Designing an antibody Fv against sorbitol-6-phosphate 2-dehydrogenase

A tryptophan, flanked on its strand by phenylalanine and proline, marks this site on sorbitol-6-phosphate 2-dehydrogenase from Enterobacteriaceae. Beside it runs a loop rich in polar and acidic residues. Nothing here is measured: structures and outcomes alike are computed.

Target sequence: MMQTWLNLAGKIIIVTGGTSGIGYAIVEELLAQGANVQVVDIHAGEHNHDYQFWPTDISCAQQVNNTVAQIIQHFGRIDGLVNNAGVNFPRLW

Starting Fv: VH: QVQLVQSGAEVKKPGASVKVSCKASGYKFTRYNINWVRQAPRQGLEWMGMINPKNGNTRYAQKFKDRVTMTRDTSTSTVYMELSSLRSEDTAVYYCARELAKIPFGIIIDYWGQGTLVTVSS VL: DIVMTQTPLSLSVTPGQPASISCRSSESLLNSFGYNNLYWYLHKPGQPPQLLIYLVSYRASGVPDRFSGSGSGTDFTLKISRVEAEDVGVYYCMQSYSTSLTFGGGTKVEIK

Predicted complex (target, then binder):
């Protein structure tokens, strides 16, 4: 659990593979801290939370990179990226 | 588990109004829009409109905008669709359906109610 | 409103054979994010409609992998690699690109 002095409120955080398993646990914590969570996954999942869903084949690195680029373009920035799906991001290395 | 339970079948005369209810459970009611879709006998699916249950804002298909009113009651987690000035061609099964997920660029309709048959006959 | 045109209107298929359904929109469904706002529904007798595929090619939960979608812009296709008895019903494409959602006229699929 993050402390309130870390202040993620309104921060734009991308989570790959965020609709299930460990990825969803990360999404839950980020939402609890007030982050604007952008989830990149193939399925919407069964969870009823206020994240934004970007349908993407997360087994395809090119699709994930394209979706991440679109999210960044949409908001004009990102404040964090949680690569839970383990996708290669050549532009970020 | 998301559930949408609709009110029962109705028989109406031409010129009357009908109000169909759709009670939601299994999720936070105000987080997702509810859409209404109908199907007349031997016809296709026809979108009627939708309501945002948080603020009550609606968007109606042009065909229905002068006759349809969608409302909600957050205390009972229920949306309503009222169709006035009924005609025989309004005989149809009426469905409520919730959005599947929040996406920034469209609407994915899923999680359907069981349907409500409205019959308009003299 | 965006007009959605499906072909064929009906399709009679030998069990185990493939089927293909076409959907054309009067306007491009491709948005600025690179998604085509095109969806496929199956309406079986006695049941509510069910979502099969969203955004052209993503299968909804529980939909078998014999269903696949493709296309872009104004031309889209739903394919069933091997039609089974449970696939009988009316298939609809739908667009949510505009603020007024519209369905195609439907394609009835039956077993011969």

Binder residues carry H: or L: for the heavy or light chain, and target residues have no prefix. Numbering is sequential along each chain. Each design is built on and compared with the working design, the best so far.

1. Problem: What does H:p.Tyr32Leu/H:p.Ile103Met, in CDR-H1 and CDR-H3, do to the starting Fv? Solution: It ranks better and becomes the working design. H:Met103 keeps isoleucine's contact with Phe53 and also reaches Pro55. H:Leu32 rests against His49, giving up tyrosine's hydrogen bond to that residue's backbone, and several contacts with Asn48 disappear. Broader nonpolar packing may outweigh these losses, but neither swap is tested alone.

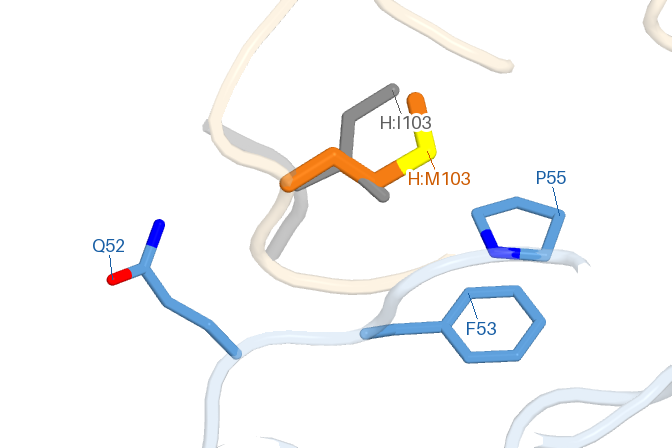
H:p.Ile103Met is shown with the old side chain gray, the new one orange, and target Gln52, Phe53 and Pro55 blue. The close-ups each come from a single predicted structure, whose polar contacts are dashed; the text follows the consensus of the predictions, so the two can differ.

2. Problem: How does H:p.Leu100Ile/L:p.Phe33Ile/L:p.Tyr58Lys fare, across CDR-H3, CDR-L1 and CDR-L2? Solution: It is far less likely to bind, by the model, and is dropped. Beforehand, H:Leu100 meets Ala44, L:Phe33 meets Trp54 and His74, and L:Tyr58 lies against Ile42, Pro55, Thr56 and Asp57 while hydrogen-bonding to Gln63. Losing both rings may be costly, but the variant cannot be placed reliably, so its contacts are unknown.

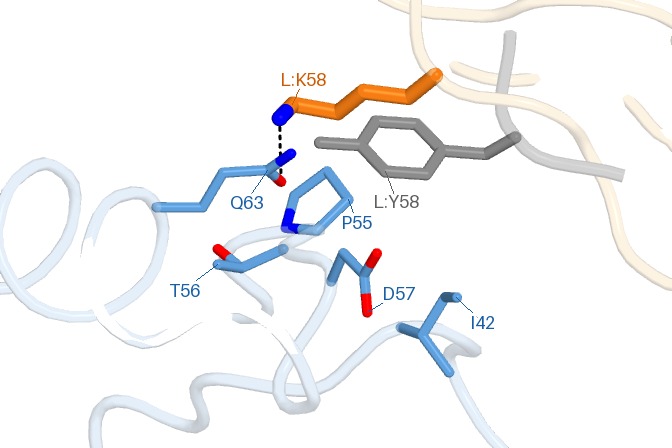
L:p.Tyr58Lys is shown with target Ile42, Pro55, Thr56, Asp57 and Gln63.

3. Problem: What follows from H:p.Gly26Asn/H:p.Met103Phe/L:p.Tyr54Met, in CDR-H1, CDR-H3 and the light framework? Solution: The design ranks far worse and is set aside. H:Gly26 has no lasting target contact to lose, but a rigid ring replaces the flexible methionine on Phe53 and Pro55, and L:Tyr54 loses the hydroxyl that bonds to the Ile42 backbone. With no dependable structure, the cause stays open.

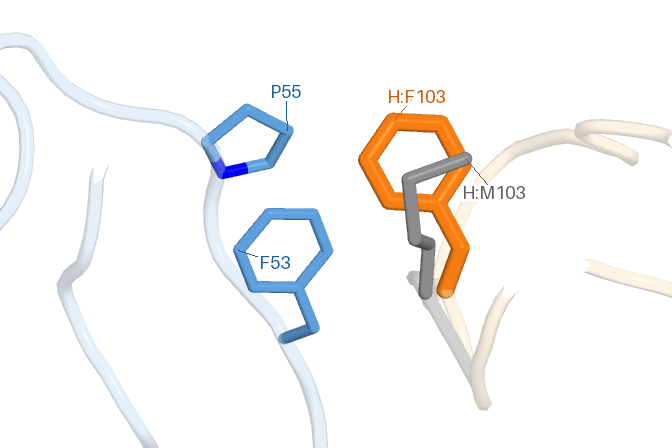
H:p.Met103Phe appears beside target Phe53 and Pro55.

4. Problem: What does the framework swap L:p.Tyr54Ser do alone? Solution: It is predicted to destabilize the complex greatly, so tyrosine stays. Serine loses both the Ile42 backbone bond and the contact with Pro55, and L:Tyr58 also leaves Ile42. Serine retains a hydroxyl but is probably too short to deliver it to the target.

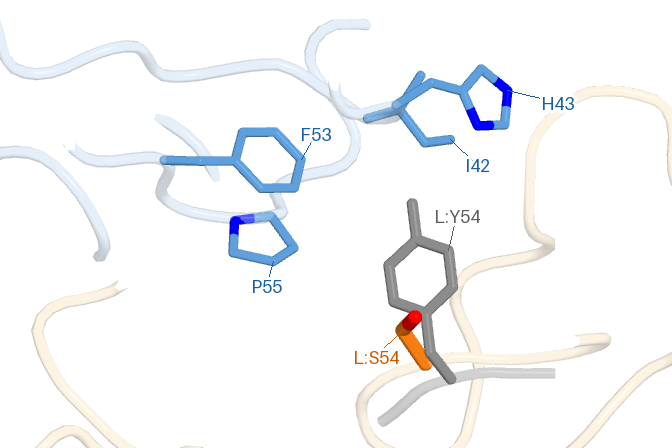
L:p.Tyr54Ser is drawn with target Ile42, His43, Phe53 and Pro55.

5. Problem: How does L:p.Arg59Asn/L:p.Ala60Ser in CDR-L2 compare? Solution: It ranks about the same and is not adopted. Both positions only graze His43, before and after, which may explain why removing a charge and adding a hydroxyl matter so little.

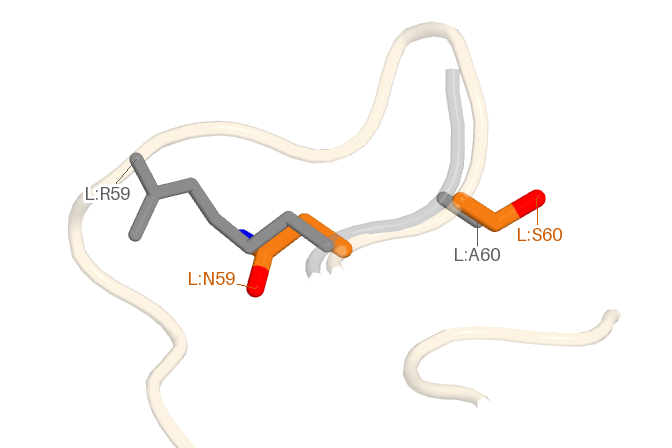
L:p.Arg59Asn/L:p.Ala60Ser is shown with no target residue near enough to draw.

6. Problem: What comes of H:p.Arg31Asn/H:p.Met103Leu/L:p.Tyr58Met, in CDR-H1, CDR-H3 and CDR-L2? Solution: The design is expected to be a stronger binder, and all three swaps carry forward. H:Asn31 replaces a salt bridge to Asp50 with a hydrogen bond and touches His49. H:Leu103 still covers Phe53 and Pro55. L:Met58 retains only Pro55 and Thr56 among tyrosine's partners, while L:Tyr54 gains a hydrogen bond to His43. These mixed changes single out no one cause.

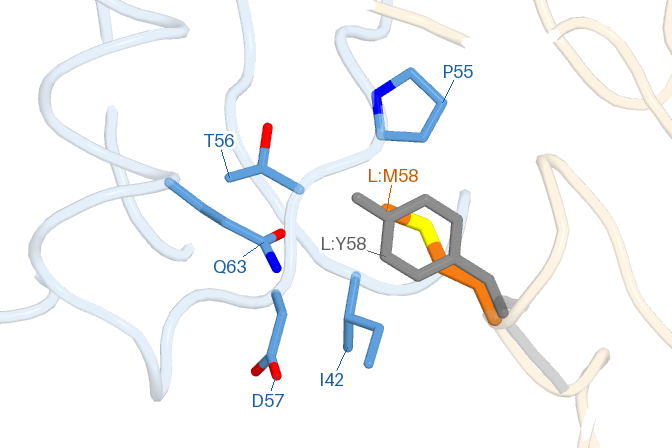
L:p.Tyr58Met appears with target Ile42, Pro55, Thr56, Asp57 and Gln63.

7. Problem: What is the effect of L:p.Tyr35Phe in CDR-L1? Solution: It is predicted to diminish binding and is discarded. Tyrosine lies against Pro55 and hydrogen-bonds to its backbone, whereas phenylalanine holds no stable contact. The L:Tyr54 bond to His43 also goes. The hydroxyl seems to anchor the ring, so removing one atom costs the packing too.

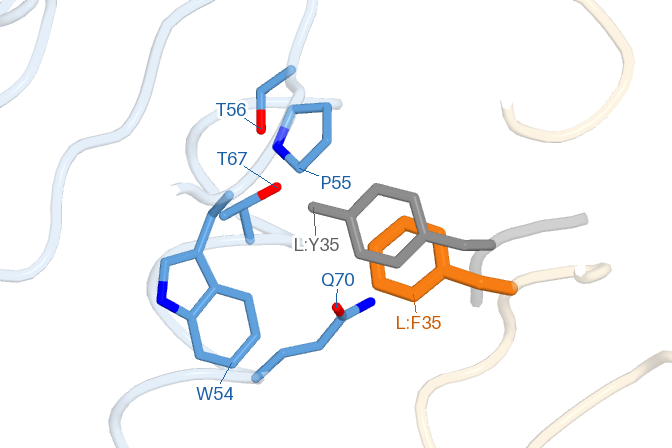
L:p.Tyr35Phe is shown near target Trp54, Pro55 and Thr56.

8. Problem: Where does H:p.Asn31Ile/H:p.Pro104Val/L:p.Leu55Lys rank, with swaps in CDR-H1, CDR-H3 and CDR-L2? Solution: It ranks far worse, and the working design stands. No trustworthy pose emerges, leaving only chemical clues. Isoleucine cannot make asparagine's hydrogen bond to Asp50, valine may loosen the loop where proline meets Gln52 and Trp54, and lysine puts a charge where leucine touches nonpolar Pro55.

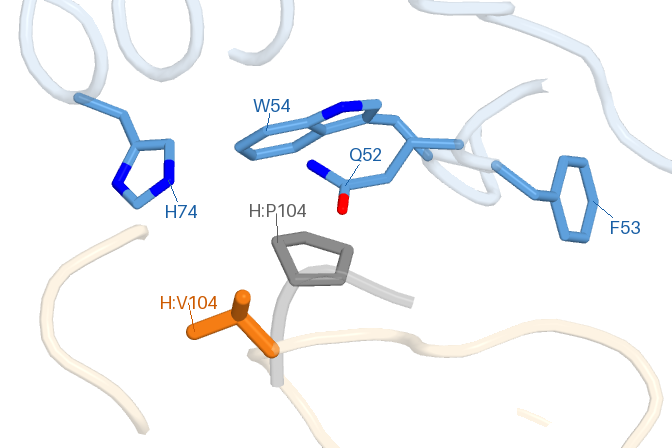
H:p.Pro104Val is overlaid on the earlier pose, with target Gln52, Phe53, Trp54 and His74.

9. Problem: What happens with H:p.Asp110Lys in CDR-H3? Solution: The swap is predicted to stabilize the complex and is kept. Aspartate has no persistent target contact, while lysine forms a salt bridge with Glu46. A longer, positive side chain plausibly suits this acidic loop. Elsewhere, H:Tyr27 and H:Asn31 engage Asn48, H:Asn31 trades its Asp50 hydrogen bond for packing, H:Leu32 leaves His49, and H:Ala101 leaves Phe53.

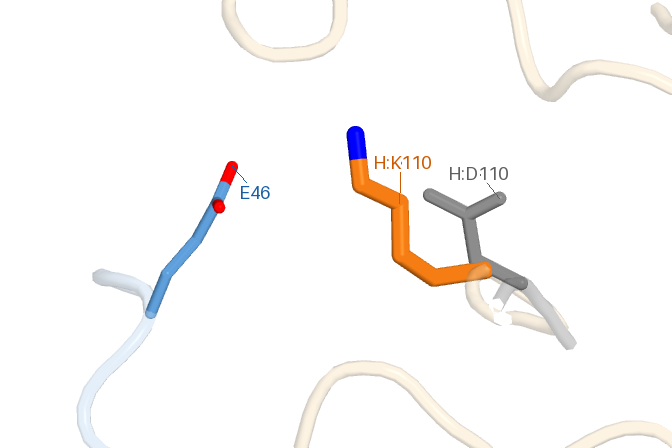
H:p.Asp110Lys is shown with target Glu46, the old binder overlaid on the new pose.

10. Problem: How does H:p.Ala101Val/H:p.Leu103Met/L:p.Tyr35Trp fare, in CDR-H3 and CDR-L1? Solution: It is predicted to boost binding and becomes the working design. Where alanine only brushes Ala44, H:Val101 nestles against Tyr51 and Phe53. H:Met103 keeps Phe53 and Pro55. L:Trp35 preserves the Pro55 packing and backbone bond, since its ring NH can donate as a hydroxyl does, and adds Thr56. H:Phe105 also gains Pro55, though contacts with Gln52 and His74 are lost elsewhere. Fuller packing may explain the joint gain.

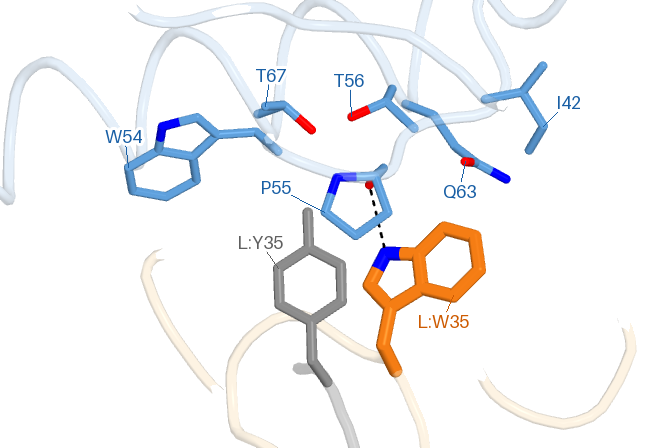
L:p.Tyr35Trp is drawn near target Trp54, Pro55 and Thr56.

11. Problem: What does H:p.Asn31Tyr/H:p.Lys102Val/L:p.Leu55Phe do, in CDR-H1, CDR-H3 and CDR-L2? Solution: A much weaker binder is expected, so none is kept. In the working design, H:Asn31 bonds to the Asn48 backbone, H:Lys102 touches Asp50 and pairs backbones with Phe53, and L:Leu55 meets Pro55. The new rings might crowd the interface, but the variant's placement is too uncertain to tell.

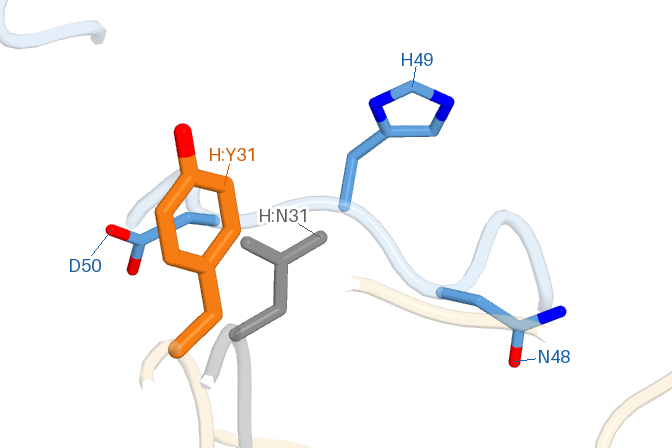
H:p.Asn31Tyr is overlaid on the earlier pose, with target Asn48, His49 and Asp50.

12. Problem: What follows from L:p.Ser61Thr in CDR-L2? Solution: Predicted binding is essentially unchanged, and serine stays. Threonine packs against and hydrogen-bonds to Glu46, which serine hardly reaches. The added contacts do not explain the flat result, though a bond here may merely replace one to water.

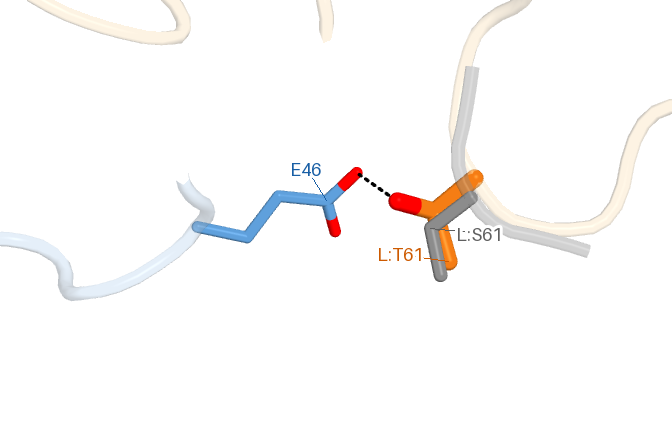
L:p.Ser61Thr appears beside target Glu46.

13. Problem: How does H:p.Leu32Thr/H:p.Lys54His/H:p.Arg98Asn compare, with one swap in each heavy CDR? Solution: It is predicted to diminish binding sharply and is dropped. H:His54 loses lysine's salt bridge to Asp50, and H:Asn98 scarcely reaches Asn48, to which arginine hydrogen-bonds. H:Thr32 exchanges packing on Asn48 for a hydrogen bond, and new bonds form elsewhere to Glu46 and the His49 backbone. These may not compensate for removing two positive charges near an acidic loop.

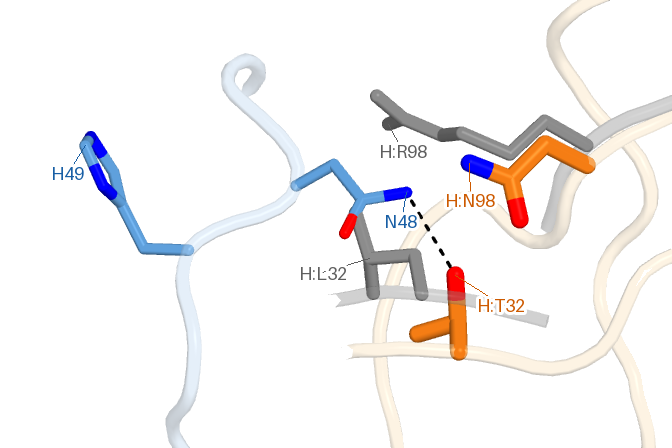
H:p.Leu32Thr/H:p.Arg98Asn is shown with target Asn48 and His49.

14. Problem: What comes of H:p.Lys102Ile/L:p.Tyr54Asp, in CDR-H3 and the light framework? Solution: By the model, this design is far less likely to bind, and it is discarded. Branched isoleucine might disturb the backbone pairing with Phe53 or miss lysine's contact with Asp50. Aspartate lacks the ring and donor with which L:Tyr54 now holds Ala44. Without a reliable structure, both remain guesses.

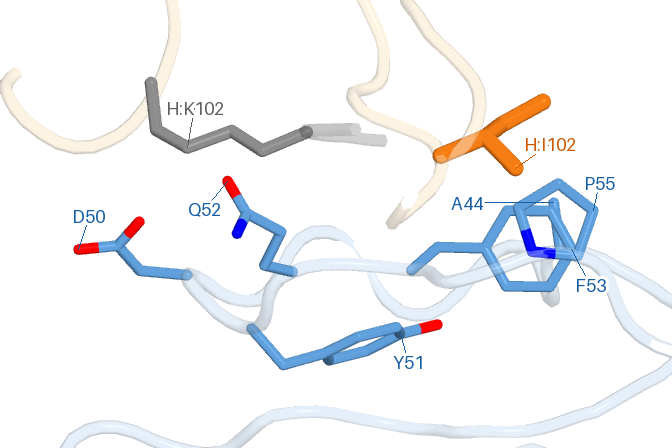
H:p.Lys102Ile is overlaid on the earlier pose, near target Asp50, Tyr51, Gln52 and Phe53.

15. Problem: What is the effect of H:p.Leu32Ile/H:p.Arg98Met/H:p.Pro104Asp, in CDR-H1 and CDR-H3? Solution: The design ranks far worse and is not kept. The first two swaps alter residues that hold Asn48, and methionine cannot replace arginine's hydrogen bond. Aspartate brings charge to where proline lies against Gln52 and Trp54. No convincing pose shows which matters most.

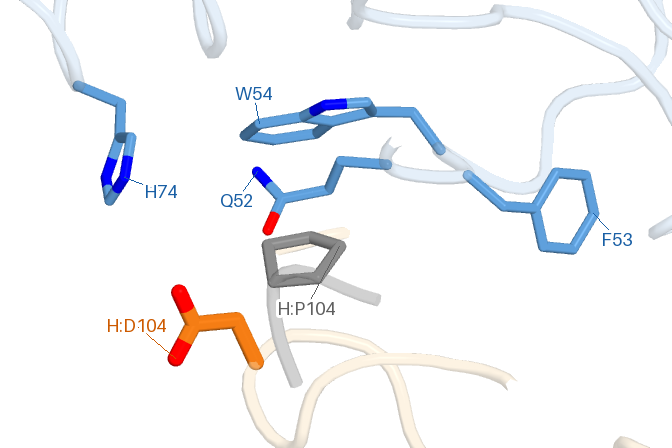
H:p.Pro104Asp is overlaid on the earlier pose, with target Gln52, Phe53, Trp54 and His74.

The best overall is design 10, which accumulates the swaps of designs 1, 6, 9 and 10 and ranks far better than the start, with a confidently predicted interface.

Final Fv: VH: QVQLVQSGAEVKKPGASVKVSCKASGYKFTNLNINWVRQAPRQGLEWMGMINPKNGNTRYAQKFKDRVTMTRDTSTSTVYMELSSLRSEDTAVYYCARELVKMPFGIIIKYWGQGTLVTVSS VL: DIVMTQTPLSLSVTPGQPASISCRSSESLLNSFGWNNLYWYLHKPGQPPQLLIYLVSMRASGVPDRFSGSGSGTDFTLKISRVEAEDVGVYYCMQSYSTSLTFGGGTKVEIK

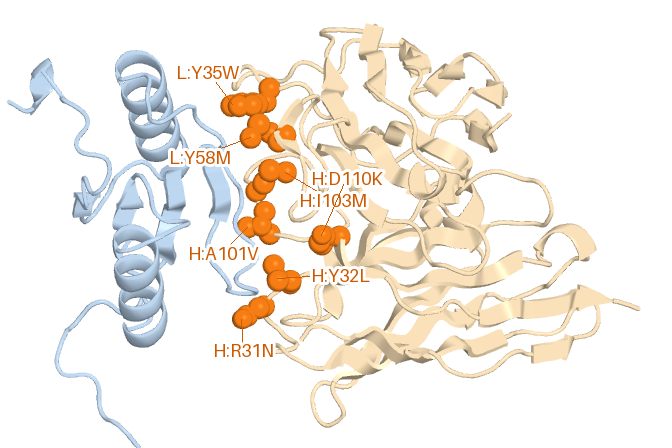
The whole final complex shows the target in pale blue, the binder in pale orange, and side chains that differ from the start as orange spheres.

The predictions favor nonpolar cover over the target's Phe53, Trp54 and Pro55. H:Val101, H:Met103, H:Pro104, H:Phe105, L:Phe33 and L:Leu55 supply it, with leucine also serving at H:103. They also favor hydrogen bonds to the target's backbone: H:Lys102 pairs with Phe53, while aromatic donors, L:Trp35 and L:Tyr54, reach Pro55 and Ala44.

Along the polar loop, they favor positive charges and donors: H:Lys110 for Glu46, H:Lys54 for Asp50, and H:Arg98 and H:Asn31 for Asn48. Single swaps argue most directly for lysine at H:110 and against removing the donor at L:35 or shrinking L:Tyr54. Combined swaps suggest, less surely, avoiding the loss of these positive residues, replacement of H:Pro104, or new charges against Trp54 and Pro55.